# Side-chain changes in a minibinder against an OsmC family peroxiredoxin

The target is an OsmC family peroxiredoxin from Bacillales.

Target sequence: MKKKTSDNRNTLYESKIFDINFRGTSNDLSRVKVFTNKSSIQIEKQISFDSENEHITSVEYFAGSVLSSILLSLLEQSKKRGSIIEEIEGVLNLSLENPLTLAGVRGYDEEPVISKIMITVFLYADLEDNEFDDFCTKALTNSPIYNTLKKSMKLEVLFKKLL

Starting binder sequence: SSPPLRLAAALKQDVKDAAEADDDEGIKTSLEKIFAIYNDYKNAHFNLVFEAQRKRDTGDQAKIAELKQNAREASKLFYEAIELAKDINR

Predicted complex (target, then binder):
């Protein structure tokens, strides 16, 4: 929350910015706990090469936030139009380069980087074909995570109408 | 075992041999190939499950289970190979 003082002595609370504050700590110097407003998450790894890993990694939280922001923006736009979405599903593929740096292998020091995210969204919506693309495009522009990432990395989102 | 899993097992031995020879490039090359085998099985399993779920059917349960087991085994071989690469700190 920000204050702005003006010459006519009116004090107005004016904010075009929403601040979010989190804390992160590690009690055991191995795992990290992040405290949000009333919740916390614990993250133990950046990535996992174990197919049986049950704990969400930091890269997976990041990927999940990208996917969920896009799906939520579609659901919110649908509500504005009388709840026209009947079914929605998304799949995400994330490409991580140089993952072996995170495995602790000697002599492997190239930077691990997320080089690409591909998302396909499947929608069953009560829309004509000529309106479908406009609906999806409008909804996508309201995703804060999509808007932030689209100029910074290779992020592709494809929409497929189910009949 | 499947041919890609037999290759992954042979590559694990190549990691061990490269580690004993202080061949960092050999370690890297072999680990990346094992990881690619794991990644292929993981993706194939995901795609088959996703297609079945999207079509609202059970899909080919035998193939789904086979791919899951192969991904698990490839992951195990990959972790074993990583540990072999770490044992050369001296």

All structures and effects on binding are a model's predictions, presumably reasonable but not measured.

## Methionine at position 46

With methionine in place of Phe46, in the binder's second helix, predicted affinity is essentially unchanged. Phenylalanine rests against target Val91, but the model cannot place the methionine design reliably, so its contacts are unknown. The starting design remains the incumbent.

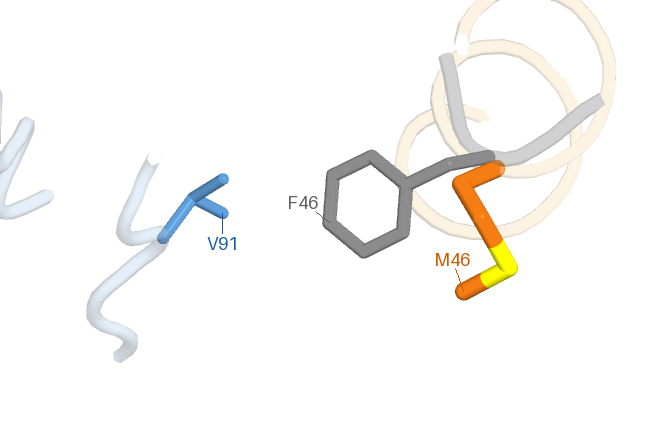
Methionine (orange, the new side chain) in place of Phe46 (gray, the old), with target Val91 (blue). Dashes in these pictures mark polar contacts in a single prediction; the text goes by what most predictions agree on, which may be fewer bonds.

## Tryptophan at position 46

Tryptophan in place of Phe46 leaves the binder about as likely to bind, by the model. The larger ring still meets target Val91, and binder Ile27 gains contact with target Arg106, to no evident advantage. Phe46 stays.

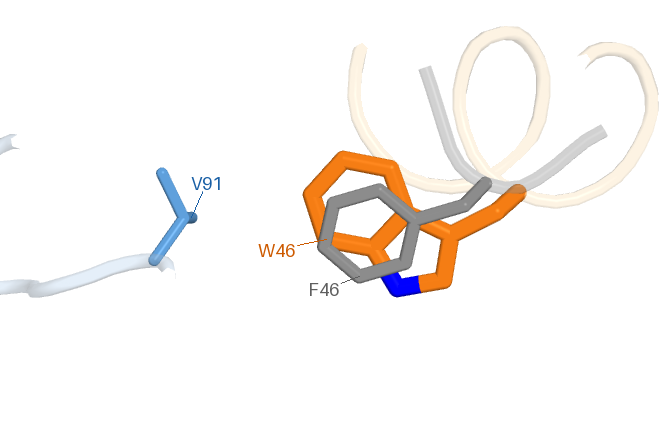
Tryptophan in place of Phe46, with target Val91.

## Threonine at position 72

Predicted affinity holds steady with threonine in place of Arg72, in the binder's third helix. Arginine forms a salt bridge with target Glu52, whereas threonine only grazes that residue and neighboring Ser51. Binder Tyr79 also loses its hydrogen bond to the backbone of target Phe49. Neither bond appears essential, and the incumbent stands.

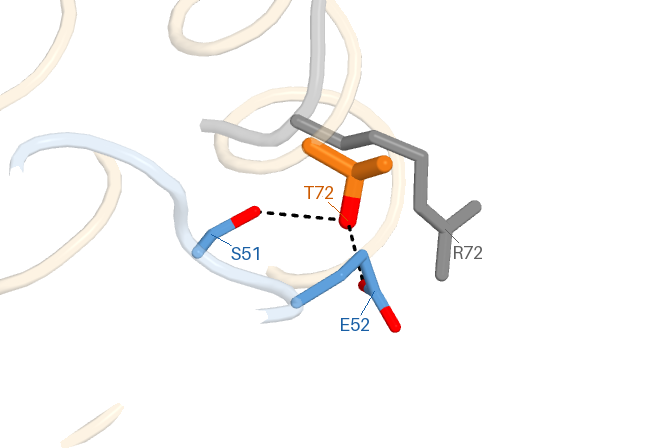
Threonine in place of Arg72, with target Ser51 and Glu52.

## Aspartate at position 88

Aspartate in place of Ile88, in the binder's terminal loop, makes little difference to predicted affinity. Isoleucine lies against target Arg106 and hydrogen-bonds to it through the binder backbone; aspartate finds no lasting partner. Binder Tyr79 loses target Phe49 and Asp50, while binder Ser75 gains target Ser51. The change is not kept.

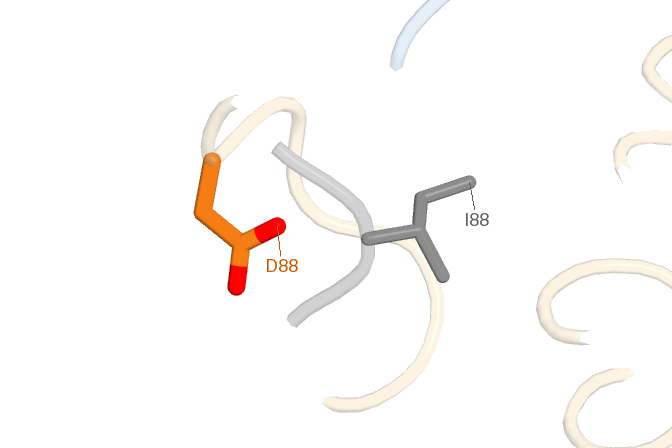
Aspartate in place of Ile88, with the old binder overlaid on the new pose and no target residue near enough to draw.

## Tyrosine at position 24

By the model, a design with tyrosine in place of Asp24 is about as likely to bind as the incumbent. This second-helix position gives up its salt bridge to target Arg106 and gains no stable contact, suggesting that the bridge is dispensable. Asp24 is retained.

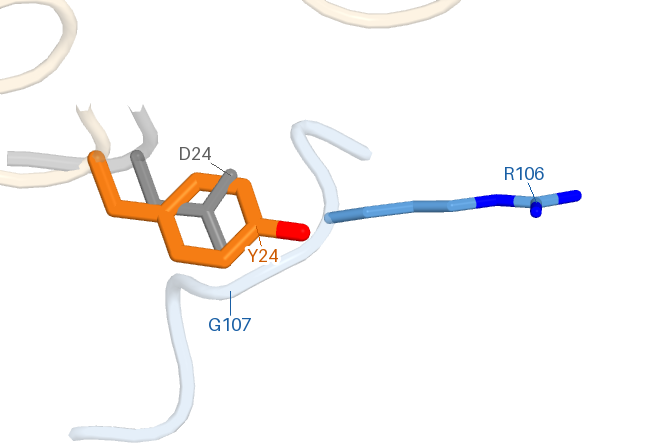
Tyrosine in place of Asp24, with target Arg106 and Gly107.

## Alanine at position 50

Predicted affinity increases with alanine in place of Phe50, in the binder's second helix. The ring lies across target strand residues Glu89, Val91 and Phe122, whereas alanine only brushes Glu89. Binder Tyr79 also loses its hydrogen bond to the target backbone. Lost contacts do not explain a gain, though a bulky ring may fit poorly beside the charged glutamate. This design becomes the incumbent.

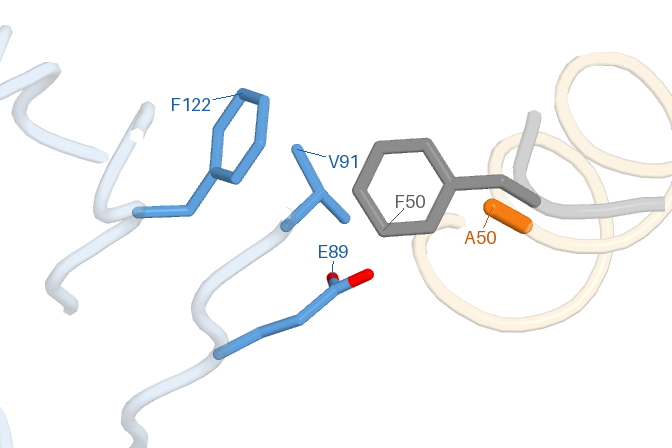
Alanine in place of Phe50, with target Glu89, Val91 and Phe122.

## Histidine at position 78

Histidine in place of Phe78, in the binder's third helix, leaves predicted affinity about level. The more polar ring keeps contact with target Phe49 but loses target Leu100. Binder Ile82 picks up that leucine, which may compensate. The change is not carried forward.

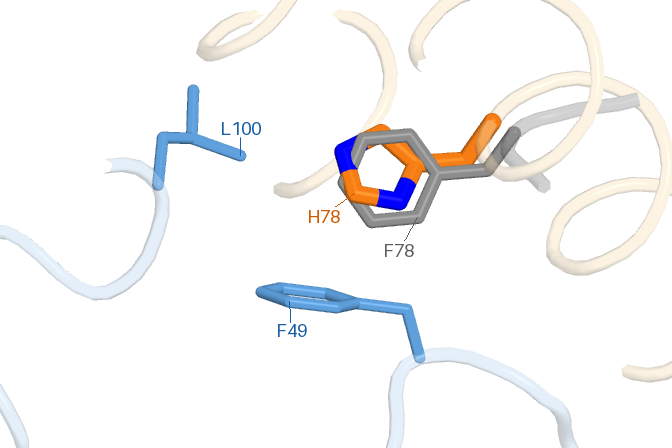
Histidine in place of Phe78, with target Phe49 and Leu100.

## Asparagine at position 38

With asparagine in place of Tyr38, the model finds the binder about equally likely to bind. From the second helix, tyrosine only skims target Phe49 and Ser51, and asparagine skims Phe49 alone, so there is probably little to lose. The backbone of binder Lys28 gains a hydrogen bond to target Tyr108, but the incumbent stays.

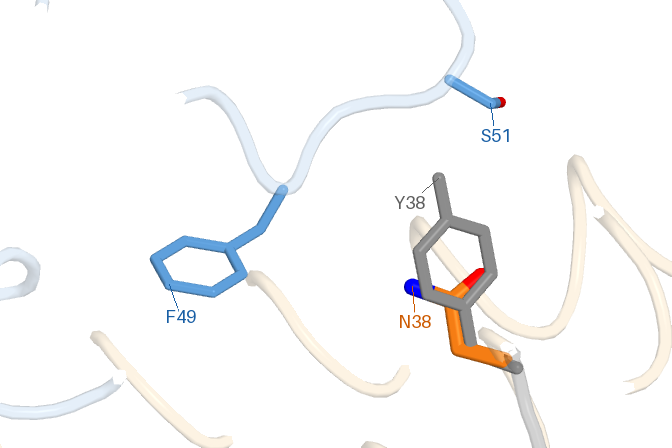
Asparagine in place of Tyr38, with target Phe49 and Ser51.

## Lysine at position 31 and tyrosine at position 87

Lysine in place of Leu31, together with tyrosine in place of Asp87, makes the binder far less likely to bind, by the model. In the incumbent, second-helix Leu31 sits against target Val105, while loop residue Asp87 has no consistent partner. The new design cannot be positioned with confidence. A charge on a hydrophobic patch is a plausible cause, but neither change is tested alone. Both are dropped.

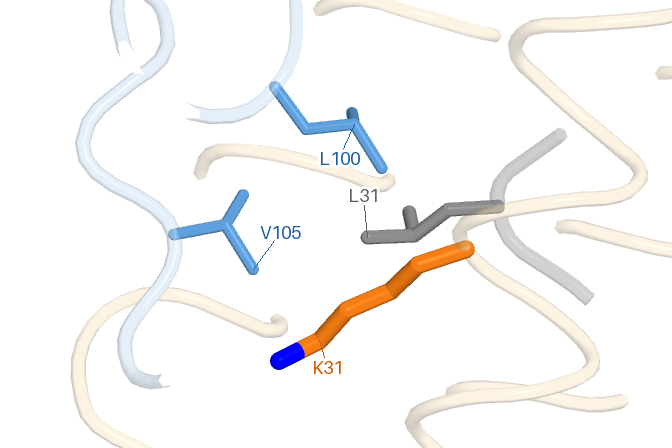
Lysine in place of Leu31, with target Leu100 and Val105.

## Isoleucine at position 79

With isoleucine in place of Tyr79, in the binder's third helix, predicted affinity increases greatly. In the incumbent, tyrosine has no persistent contact with the target, whereas isoleucine settles against target Phe49 and Asp50. A compact, branched hydrophobic group apparently fits this loop better. The backbone of binder Lys28 also gains a hydrogen bond to target Tyr108. The new incumbent carries Ala50 and Ile79.

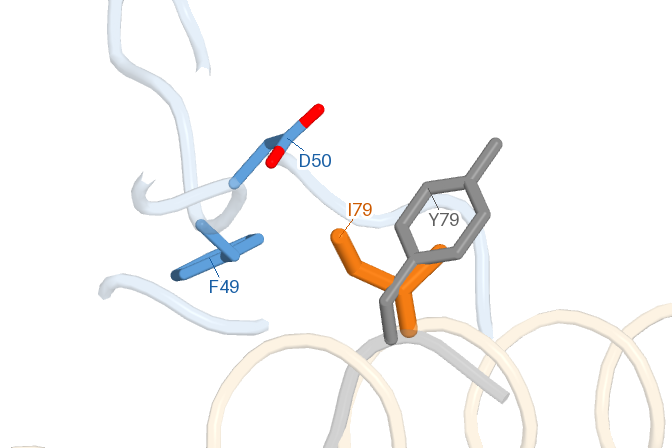
Isoleucine in place of Tyr79, with target Phe49 and Asp50.

## Aspartate at position 32 and alanine at position 75

Predicted affinity decreases when the binder has aspartate in place of Glu32 and alanine in place of Ser75. On the second helix, aspartate preserves the hydrogen bond to target Tyr108. On the third, alanine lacks the hydroxyl that bonds to the backbone of target Phe49 and Ser51, which may account for the decline, though the changes are not separated.

Elsewhere, binder Tyr38 gains a bond to the target Phe49 backbone, binder Lys28 loses one to target Gly107, and binder Ile82 shifts from target Ala103 to Leu100. Neither change is kept.

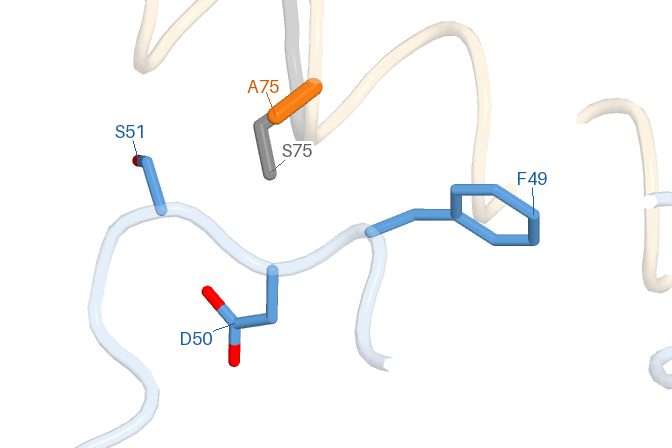
Alanine in place of Ser75, with target Phe49, Asp50 and Ser51.

## Threonine at position 82

Threonine in place of Ile82, in the third helix, leaves the binder less likely to bind, by the model. Isoleucine spans target Phe49 and Ala103; threonine meets Val105 instead and probably covers this nonpolar surface less well. Binder Ala85 gains a backbone hydrogen bond with target Arg106, while binder Lys28 loses its own to target Tyr108. Ile82 stays.

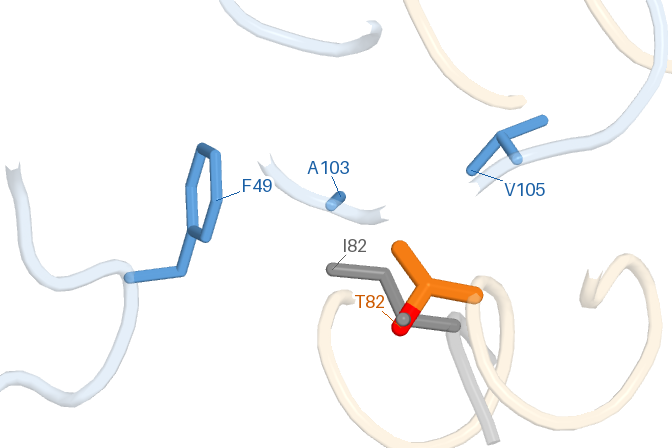
Threonine in place of Ile82, with target Phe49, Ala103 and Val105.

## Serine at position 72 and tryptophan at position 88

Combining serine in place of Arg72 with tryptophan in place of Ile88 scarcely moves the binder's predicted affinity. Serine forfeits the salt bridge to target Glu52, and neither the incumbent's isoleucine nor the tryptophan engages the target consistently. Binder Ala19 and Tyr38 gain hydrogen bonds and Lys28 loses one, without evident net benefit. The incumbent is retained.

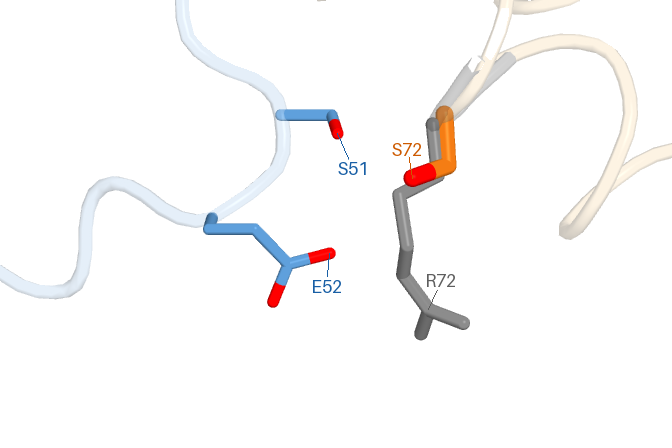
Serine in place of Arg72, with target Ser51 and Glu52.

## Methionine at position 75 and valine at position 85

With methionine in place of Ser75 and valine in place of Ala85, both in the binder's third helix, predicted affinity decreases. Methionine lies against target Phe49 and Asp50 but cannot reproduce serine's hydrogen bonds, and valine makes less contact with target Val105 than alanine does. Among other shifts, binder Ile79 loses target Phe49 and binder Glu32 loses its bond to target Tyr108, although binder Lys28 gains a salt bridge to target Glu110. Either larger side chain could disturb the fit, and both are discarded.

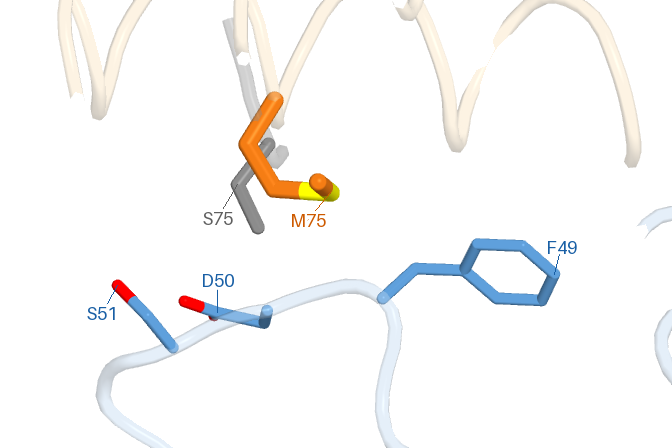
Methionine in place of Ser75, with target Phe49, Asp50 and Ser51.

## Leucine at positions 35 and 78

A design with leucine in place of both Phe35 and Phe78 is more likely to bind, by the model. On the binder's second helix, Leu35 keeps the ring's contacts with target Phe49 and Pro99. On the third, Leu78 keeps target Phe49 but cedes target Leu100 to binder Ile82. Binder Ala85 gains a backbone hydrogen bond with target Arg106, while binder Lys28 loses its bonds to target Gly107 and Tyr108. Smaller hydrophobic groups may let the helices seat better, though neither change can be credited alone. Both pass into the new incumbent.

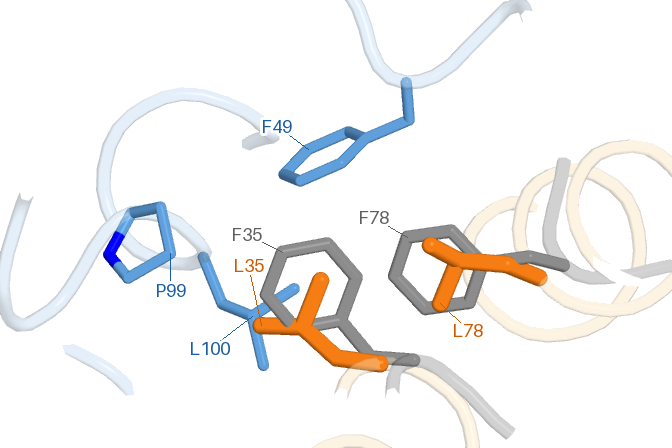
Leucine in place of Phe35 and Phe78, with target Phe49, Pro99 and Leu100.

## Serine at position 72

On its own, serine in place of binder Arg72 leaves predicted affinity much the same. The salt bridge to target Glu52 gives way to glancing contact with target Ser51 and Glu52, again suggesting that this charge pair adds little. The incumbent keeps Arg72.

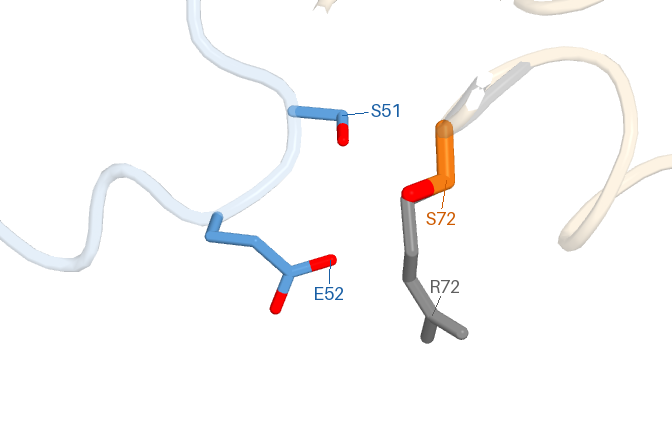
Serine in place of Arg72, with target Ser51 and Glu52.

## The final design and what the target favors

The best design carries leucine in place of Phe35 and Phe78, alanine in place of Phe50 and isoleucine in place of Tyr79. By the model, it is far more likely to bind than the starting design, and its interface is predicted with confidence.

Final binder sequence: SSPPLRLAAALKQDVKDAAEADDDEGIKTSLEKILAIYNDYKNAHFNLVAEAQRKRDTGDQAKIAELKQNAREASKLLIEAIELAKDINR

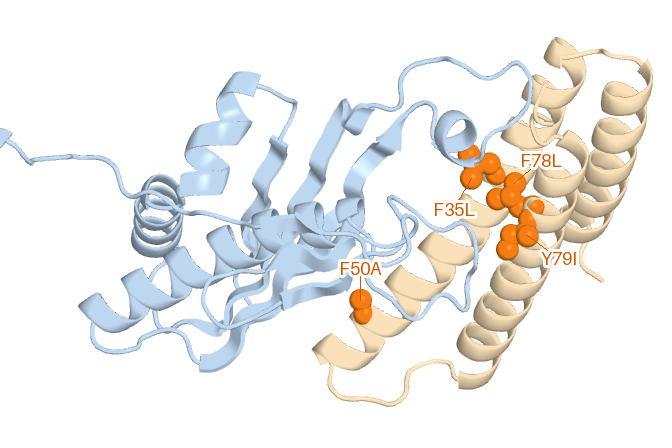
The final complex, with the target pale blue, the binder pale orange and side chains that differ from the start as orange spheres.

The predictions favor medium-sized aliphatic side chains against the target's loop residues Phe49, Pro99, Leu100, Ala103 and Val105. Binder Leu31, Leu35, Leu78, Ile79 and Ile82 supply this surface, with the clearest single-change evidence at positions 79 and 82. Beside them, the favored design keeps Ser75, whose small side chain hydrogen-bonds to the target backbone. Facing the target's strands, alanine is preferred to phenylalanine at binder position 50.

The salt bridges from binder Asp24 and Arg72 appear individually dispensable, and positions 38, 46 and 88 are indifferent to the replacements tried. The predictions argue against tyrosine at binder position 79 and threonine at 82. Less certainly, because the evidence comes from paired changes, they also disfavor a charge at 31 and the loss of serine's hydroxyl at 75.